Side-chain swaps in a nanobody designed against a Deinococcus STAS-like domain-containing protein

Target, the STAS-like domain-containing protein from Deinococcus (possibly one domain of it): MEITKVSLVNIAKTSVCTSSEDGIRVYDTIITEFTKNHIVDLSFKDVKYVISAFLNAAIGQLYKDYSDTYLRERLALSHVNNEQLEILREVIANAKKYYTNMALYEEHRREILGDDDGED

Starting nanobody, numbered sequentially rather than by an antibody scheme: DVQLQASGGGSVQAGGSLRLSCVASQNIDNPYELGWYRQVPGSQRERVALIFTGLTAYAGSVEGRFTISRDNAKNSIYLQMNNLKPEDSAVYYCRARASRDYWGQGTQVTVSS

Computed backbone of the complex, before any changes:
């Protein structure tokens, strides 16, 4: 299986990774490689600053449609430092919780309450 | 208490391969980090490869050469090390982080040119 290296700095066109819009471009690049049946090596090389909003857009979003098993096999991170890993831990934990709860809520809402817009 | 046992080290020529194993004596509940660190004498331990919140993360120096994996049924993690270089010589330690921080005793890897 082919490995594609994806550079955060090259995709975002900046070492200061703070824009959700730039994070979405990283996300789009990742899922495009997944449709090609490629493994993604997501490189943090030369990142000088990164915040949770960027990482949630780039990586957290993946948890909506991809399982832990899939991502473990298809997405690797390289050149990460300790600070970046701690931010990413919180982002991933929150994303998993959010998308699990969202899916369960939507299932129950559609089956039990119908198309109620929650006017209460 | 949980004990981590690292094994699989040894001597190998440059370009060779080794597979390290780390077995926990009992299940670790909901770990957010499982992985491998290494240390040469006189240096601090450095991160090599992790399964961190379900994703894999690698040090730049081992990128493309090492692969971490997990066998949940055996409470084990592994490090497949390919295309080994003399710079990879170190004591390799496994680590598990959950509510507590667990370290194995280490296994020596020696790569000769």
């Amino acid at each position: 299986m082919e490995i594609t290296k994806v550079s955060l700095v090259n995709i975002a066109k900046t070492s200061v990774c703070t824009s959700s819009e730039d994070g979405i471009r990283v996300y789009d690049t990742i899922i495009t490689e997944f449709t090609k049946n490629h493994i993604v090596d997501l490189s943090f090389k030369d990142v000088k600053y990164v915040i949770s909003a960027f990482l949630n857009a780039a990586i957290g979003q993946l948890y909506k449609d991809y399982s832990d098993t899939y991502l473990r096999e298809r997405l690797a991170l390289s050149h990460v430092n300790n600070e970046q890993l701690e931010i990413l831990r919180e982002v991933i934990a929150n994303a998993k919780k959010y998308y699990t709860n969202m899916a369960l809520y939507e299932e129950h809402r559609r089956e039990i309450l119908g198309d109620d817009d929650g006017e209460d | 208490d949980v004990q981590l046992q690292a094994s699989g080290g040894g001597s190998v020529q440059a370009g060779g391969s080794l597979r390290l194993s780390c077995v926990a004596s009992q299940n670790i509940d909901n770990p957010y980090e499982l992985g491998w660190y290494r240390q040469v004498p006189g240096s601090q331990r450095e991160r090599v490869a992790l399964i961190f919140t379900g994703l894999t993360a690698y040090a730049g120096s081992v990128e493309g050469r090492f692969t971490i994996s997990r066998d949940n049924a055996k409470n084990s993690i592994y490090l497949q090390m390919n295309n080994l270089k003399p710079e990879d010589s170190a004591v390799y330690y496994c680590r598990a982080r959950a509510s507590r921080d667990y370290w194995g005793q280490g296994t020596q890897v020696t790569v000769s040119s």

Every structure here, and every gain, loss or tie in binding, is a computed estimate rather than a measurement.

Variant 1. The swap is F52A, in CDR2 of the starting design, which is the first running best. The binder's Phe52 rests against Leu85 and Arg89 on a target helix. F52A likely disfavors complex formation, and strongly. No reliable complex emerges from the prediction, so there are no new contacts to read. Alanine keeps only a methyl group where the ring was, which probably leaves Leu85 and the nonpolar stem of Arg89 uncovered. The swap is dropped.

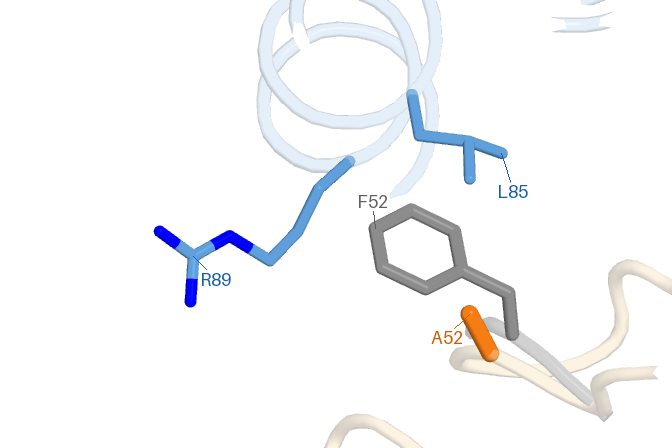
F52A laid onto the earlier design's pose beside target Leu85 and Arg89, with the old side chain gray, the new one orange and target residues blue. In every panel, a dashed line is a polar contact in that particular model; the description keeps to bonds found in a majority of the models.

Variant 2. G54S adds a small polar side chain in CDR2, where Gly54 only grazes target Asp68 and Arg72. Judged against the running best, the G54S variant's predicted hold on the target is neither firmer nor looser. Ser54 hydrogen-bonds to target Tyr63, lies against it and Asp68, and makes a backbone hydrogen bond with Arg72. Binder Phe52 and Leu55 reach target Leu88 and Leu77 respectively, but binder Tyr58 loses its backbone bond to target His79. The gains and the loss may cancel, and glycine stays.

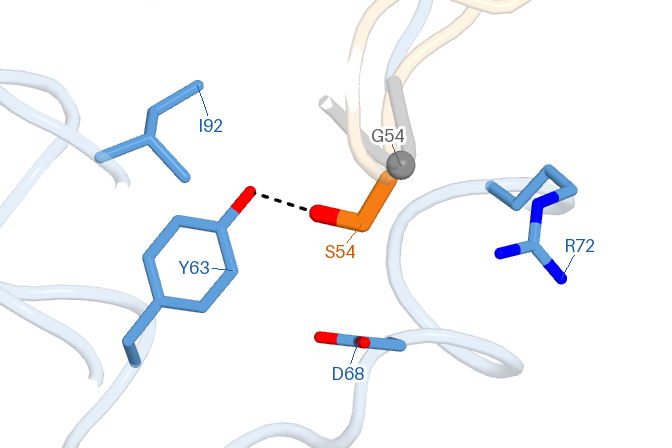
G54S with target Tyr63, Asp68, Arg72 and Ile92.

Variant 3. Three CDR2 swaps come together: F52Q, G54K and A57R. Phe52 covers target Leu85 and Arg89, Gly54 brushes Asp68 and Arg72, and Ala57 just reaches Leu77, Val80 and Leu85. Grafting the three onto the running best is predicted to loosen its grip on the target greatly. The variant has no dependable modelled placement. Polar or charged groups at 52 and 57 would face largely nonpolar surface, a plausible cost, but no single swap can be blamed. None is kept.

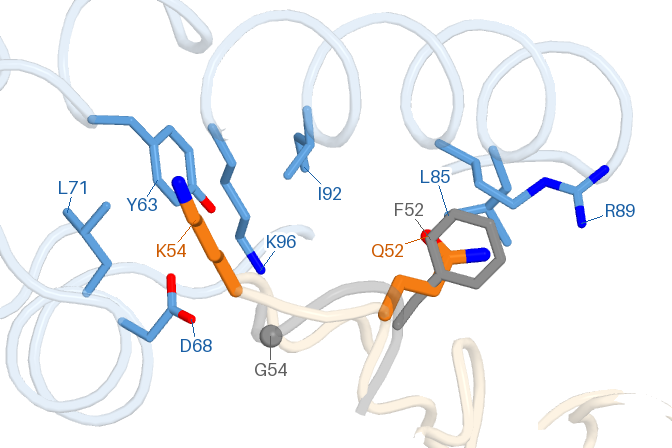
F52Q and G54K laid onto the earlier design's pose, with target residues including Tyr63, Asp68, Leu85 and Arg89.

Variant 4. The swaps are F52L, A57I and Y58F. Phe52 lies on target Leu85 and Arg89, and Ala57 has little reach toward Leu77, Val80 and Leu85. Tyr58 leans on target Ala76 and pairs its backbone with Leu77 and His79. For this variant, binding to the target probably improves. Leu52 meets target Arg89 and Ile92, and Ile57 settles against Leu77, Val80 and Leu85. Phe58 gives up Ala76 but adds a backbone bond to Val80.

Elsewhere, binder Glu33 forms a salt bridge with target Arg89, while binder Leu50 and Ile51 reach target Leu85 and Arg72 respectively. Binder Tyr32 stops leaning on Arg89, and binder Arg97 loses its salt bridge to target Glu86. Fuller nonpolar packing is a reasonable explanation, though the credit belongs to the set. All three swaps enter the new running best.

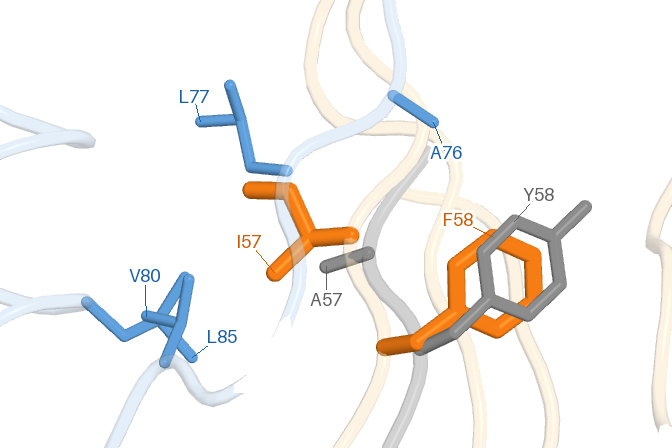
Y58F and A57I with target Ala76, Leu77, Val80 and Leu85.

Variant 5. L50D, I57R and A59D put three charges into CDR2. Leu50 touches target Leu85, Ile57 sits against Leu77, Val80 and Leu85, and Ala59 skims His79 and Val80. Against the target, this trio is a large predicted regression from the running best. The model cannot place the binder with confidence. Charged groups are costly to take out of water, and the leucines and valine of this target patch probably offer little in return. The separate effects are unknown, and all three swaps are discarded.

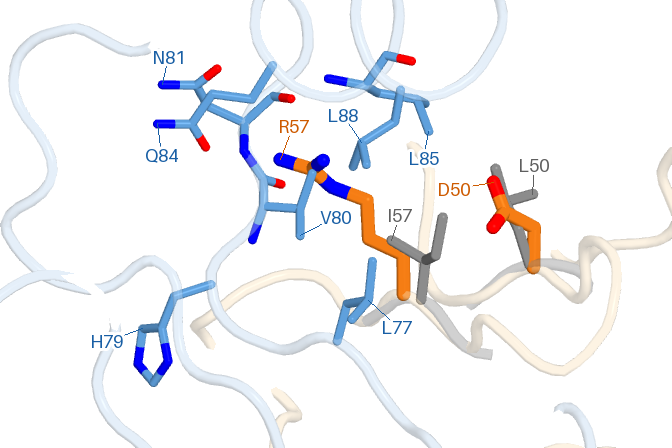
I57R and L50D laid onto the earlier design's pose, with target residues including Leu77, Val80 and Leu85.

Variant 6. I57L exchanges isomers at the binder position that contacts target Leu77, Val80 and Leu85. I57L likely disfavors complex formation. Leu57 keeps only Val80. Binder Leu50 also comes away from target Leu85, and binder Leu52 from Arg89 and Ile92. Isoleucine branches at the beta carbon and leucine one carbon farther out, so the same volume in a different shape may unsettle the neighboring packing. Ile57 stays.

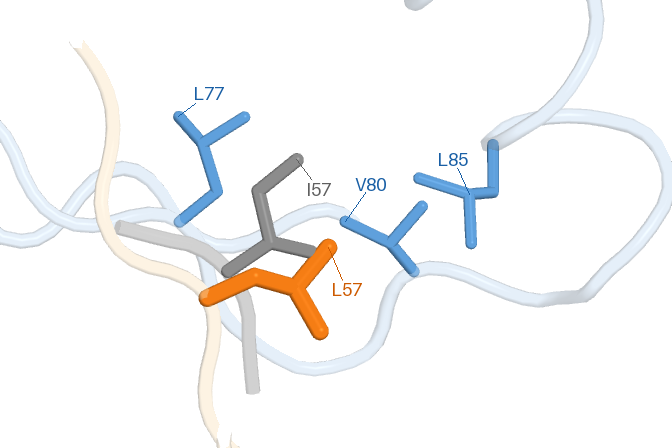
I57L with target Leu77, Val80 and Leu85.

Variant 7. I57S puts a short side chain with a hydroxyl in place of the isoleucine lying on target Leu77, Val80 and Leu85. Judged against the running best, the I57S variant's predicted hold on the target is much looser. No trustworthy binding arrangement is found. Serine probably fills too little of the space, and its hydroxyl has no partner among those three nonpolar side chains. It is not carried forward.

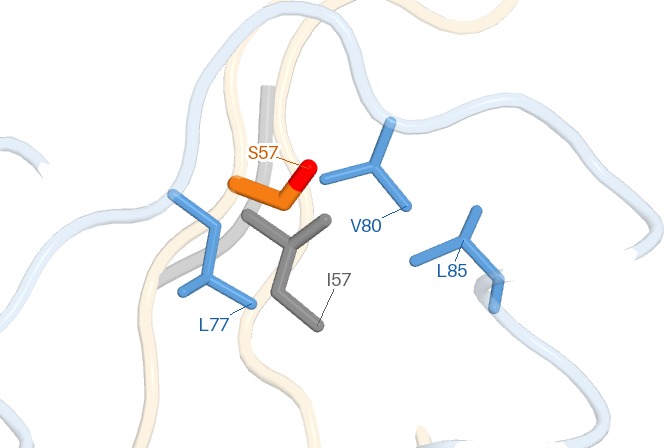
I57S with target Leu77, Val80 and Leu85.

Variant 8. R97D reverses a charge in CDR3, where the binder's Arg97 sits near the likewise positive target Arg89. Grafting R97D onto the running best loosens its modelled grip on the target. Asp97 makes no lasting contact with the target, so no salt bridge replaces the apparent repulsion. The contacts do not explain the loss, and Arg97 is retained.

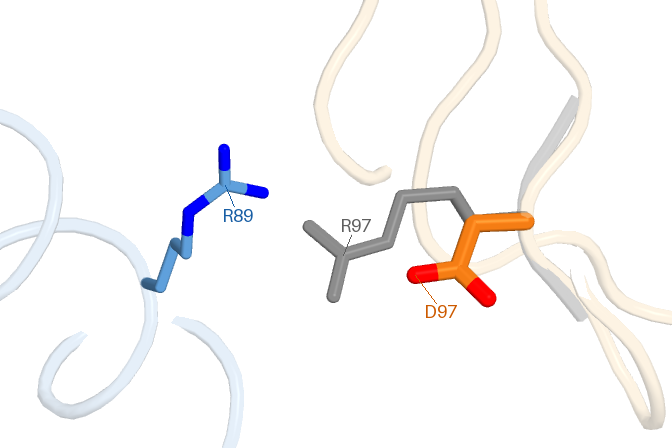
R97D with target Arg89.

Variant 9. The swap is L55Q. The binder's Leu55 nestles among target Leu71, Leu75, Leu77 and Ile92, a nonpolar cluster drawn from helix and strand. For the L55Q variant, binding to the target probably deteriorates sharply. The prediction yields no credible complex. Glutamine is near leucine in size, so the likely trouble is its amide, which would give up hydrogen bonds to water on entering this cluster. The swap is rejected.

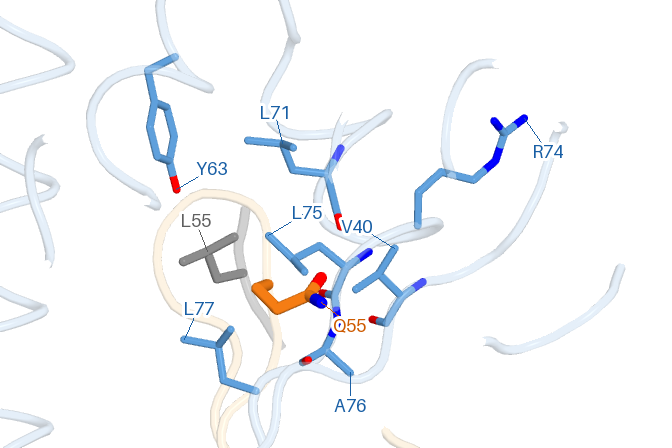
L55Q laid onto the earlier design's pose, with target residues including Tyr63, Leu71, Leu75 and Leu77.

Variant 10. F58Y restores the starting residue at a binder position whose backbone hydrogen-bonds to target Leu77, His79 and Val80. Against the target, F58Y is a predicted improvement on the running best. Tyr58 keeps those backbone bonds and regains contact with target Ala76. No hydrogen bond appears for the hydroxyl, so the benefit may come from how the ring lies on the target strand. This suggests that Variant 4 advanced despite Y58F. The new running best differs from the start by F52L and A57I.

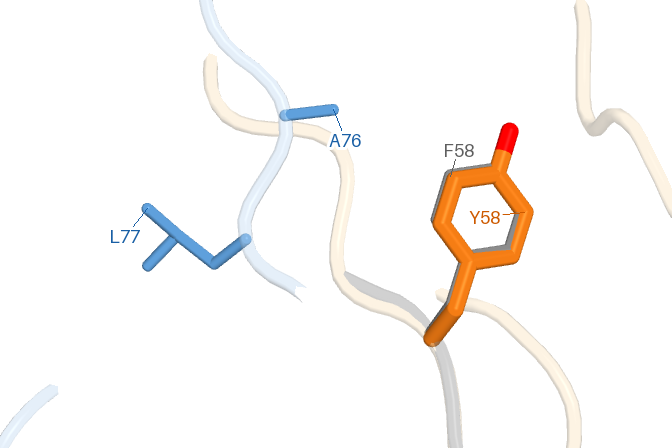
F58Y with target Ala76 and Leu77.

Variant 11. I57T keeps the beta branch of the binder's Ile57, which in the running best touches target Leu77 and Val80. I57T likely disfavors complex formation by a wide margin. The binder finds no convincing position in the model. Threonine is shorter and more polar than isoleucine, so branching alone seems insufficient without nonpolar bulk. Ile57 remains.

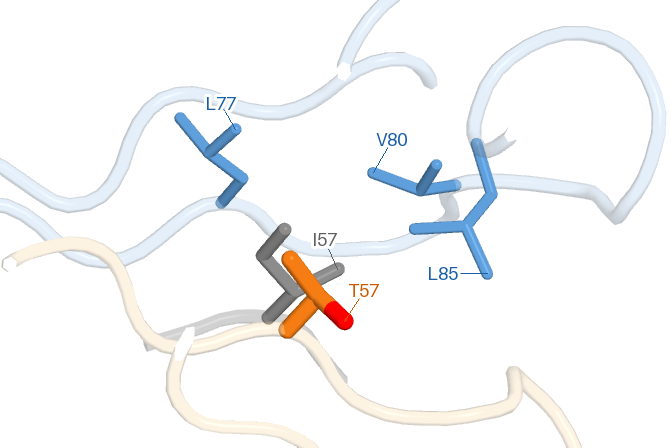
I57T with target Leu77, Val80 and Leu85.

Variant 12. G54N adds an amide side chain to the binder's Gly54, whose backbone now hydrogen-bonds to that of target Arg72. Judged against the running best, the G54N variant's computed hold on the target is looser. Asn54 keeps that bond and, like serine earlier, hydrogen-bonds to target Tyr63 and touches Tyr63 and Asp68. However, binder Ile51 leaves target Arg72, binder Thr53 loses its backbone hydrogen bond to Tyr63, and binder Leu55 leaves Leu71. A side chain here seems to win contacts at its neighbors' expense, an even trade for serine and a poor one for asparagine. Glycine is kept.

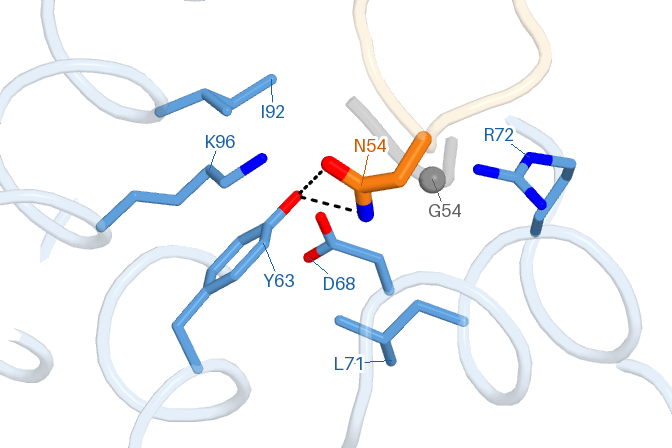
G54N with target residues including Tyr63, Asp68, Leu71 and Arg72.

Variant 13. The swaps are E33S, L55A and A59P. Glu33, in CDR1, forms the salt bridge to target Arg89. Leu55 sits among target Leu71, Leu75, Leu77 and Ile92, and Ala59 lightly meets His79 and Val80. Grafting these swaps onto the running best is expected to loosen its grip on the target severely. No well-defined complex is predicted. A lost charge pair, an underfilled nonpolar cluster and a proline beside the backbone pairing could each contribute, and this variant cannot separate them. All are dropped.

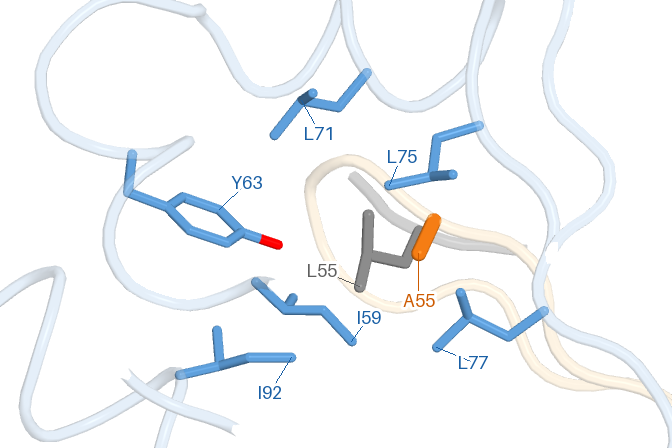
L55A laid onto the earlier design's pose, with target residues including Leu71, Leu75, Leu77 and Ile92.

Variant 14. I57L is applied again, now with tyrosine at binder position 58 and with Ile57 touching target Leu77 and Val80. For this I57L variant, binding to the target probably deteriorates a great deal. Leu57 retains both contacts, but binder Leu52 loses target Arg89 and binder Leu55 loses Leu71. In both backgrounds, then, leucine costs contacts elsewhere in CDR2, which suggests that the shape at 57 helps seat the surrounding residues. Isoleucine stays.

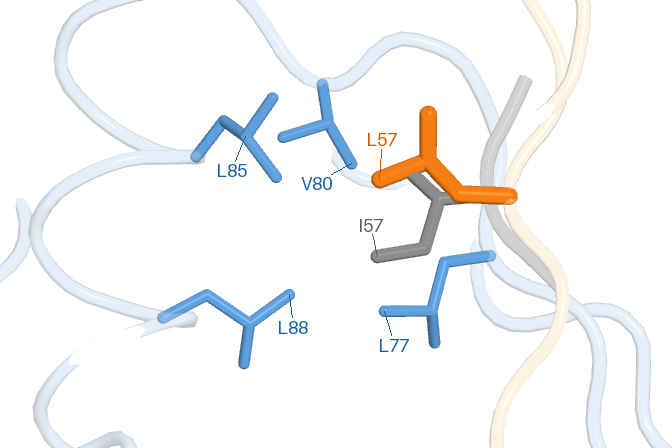
I57L with target Leu77, Val80, Leu85 and Leu88.

Variant 15. L55I moves the branch point of the binder side chain that lies among target Leu71, Leu75, Leu77 and Ile92. Against the target, L55I is a large predicted improvement on the running best. Ile55 keeps the three leucines and trades Ile92 for Tyr63. Binder Thr53 now rests against target Tyr63 and Ile92, and framework Tyr37 hydrogen-bonds to target Arg89, although binder Gly54 loses its backbone bond to Arg72. Isoleucine preserves the nonpolar character that glutamine lacked, and its shape probably lets this stretch of CDR2 fit more closely. L55I joins the running best.

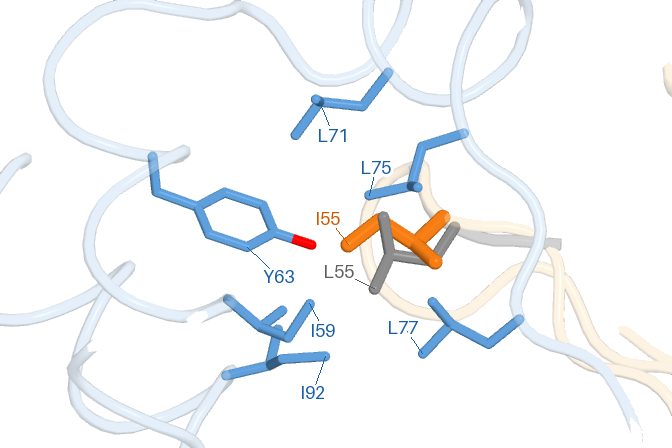
L55I with target residues including Tyr63, Leu71, Leu75, Leu77 and Ile92.

Variant 16. R95G removes a CDR3 side chain whose positive charge lies near target Arg89. R95G likely disfavors complex formation. Gly95 has no persistent target contact. Binder Leu52 gains target Leu88 and binder Ile55 gains Ile92, but the hydrogen bond from binder Tyr37 to Arg89 disappears, and Thr53 and Ile55 both stop packing against target Tyr63. Arg95 may support the binder's local structure, which a flexible glycine would do less well. The swap is not kept.

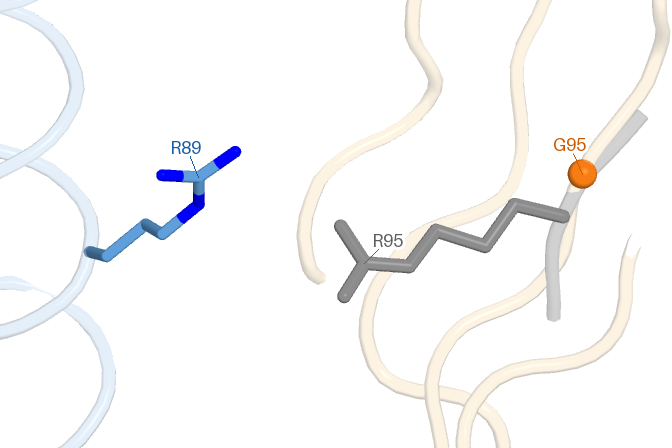
R95G with target Arg89.

The best design overall is Variant 15, which carries F52L, L55I and A57I. It is predicted to bind far better than the starting design, and its interface is modelled with confidence.

Final sequence: DVQLQASGGGSVQAGGSLRLSCVASQNIDNPYELGWYRQVPGSQRERVALILTGITIYAGSVEGRFTISRDNAKNSIYLQMNNLKPEDSAVYYCRARASRDYWGQGTQVTVSS

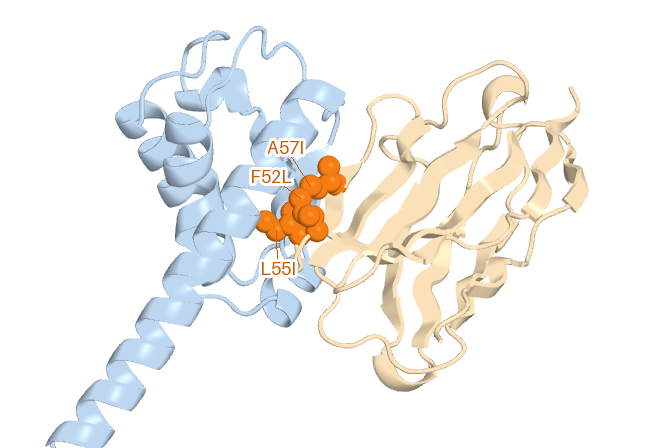
The whole final complex, with the target pale blue, the binder pale orange and the side chains that differ from the start as orange spheres.

The predictions favor a binder that presents nonpolar CDR2 side chains to this target and pairs its backbone with the target's strand. Isoleucine is preferred at binder position 55, against target Tyr63, Leu71, Leu75 and Leu77, and at 57, against Leu77, Val80 and Leu85. At both, even leucine fares less well. Position 52 appears to need a sizeable nonpolar residue, with leucine meeting target Arg89 and Ile92 in the final design, while binder Leu50 covers target Leu85.

Binder Thr56 and Tyr58 supply the backbone pairing along target Leu75 to Val80, and tyrosine is favored over phenylalanine at 58. Binder Glu33 and Tyr37 provide polar partners for target Arg89, though neither was tested alone. Glycine suffices at binder position 54, where serine is tolerated and asparagine is disfavored.

The predictions argue against polar or charged side chains at binder positions 55 and 57, and against shrinking 52 to alanine. They also disfavor R95G and R97D, even though both binder arginines sit near target Arg89: in these models, removing a like charge does not by itself make a better design.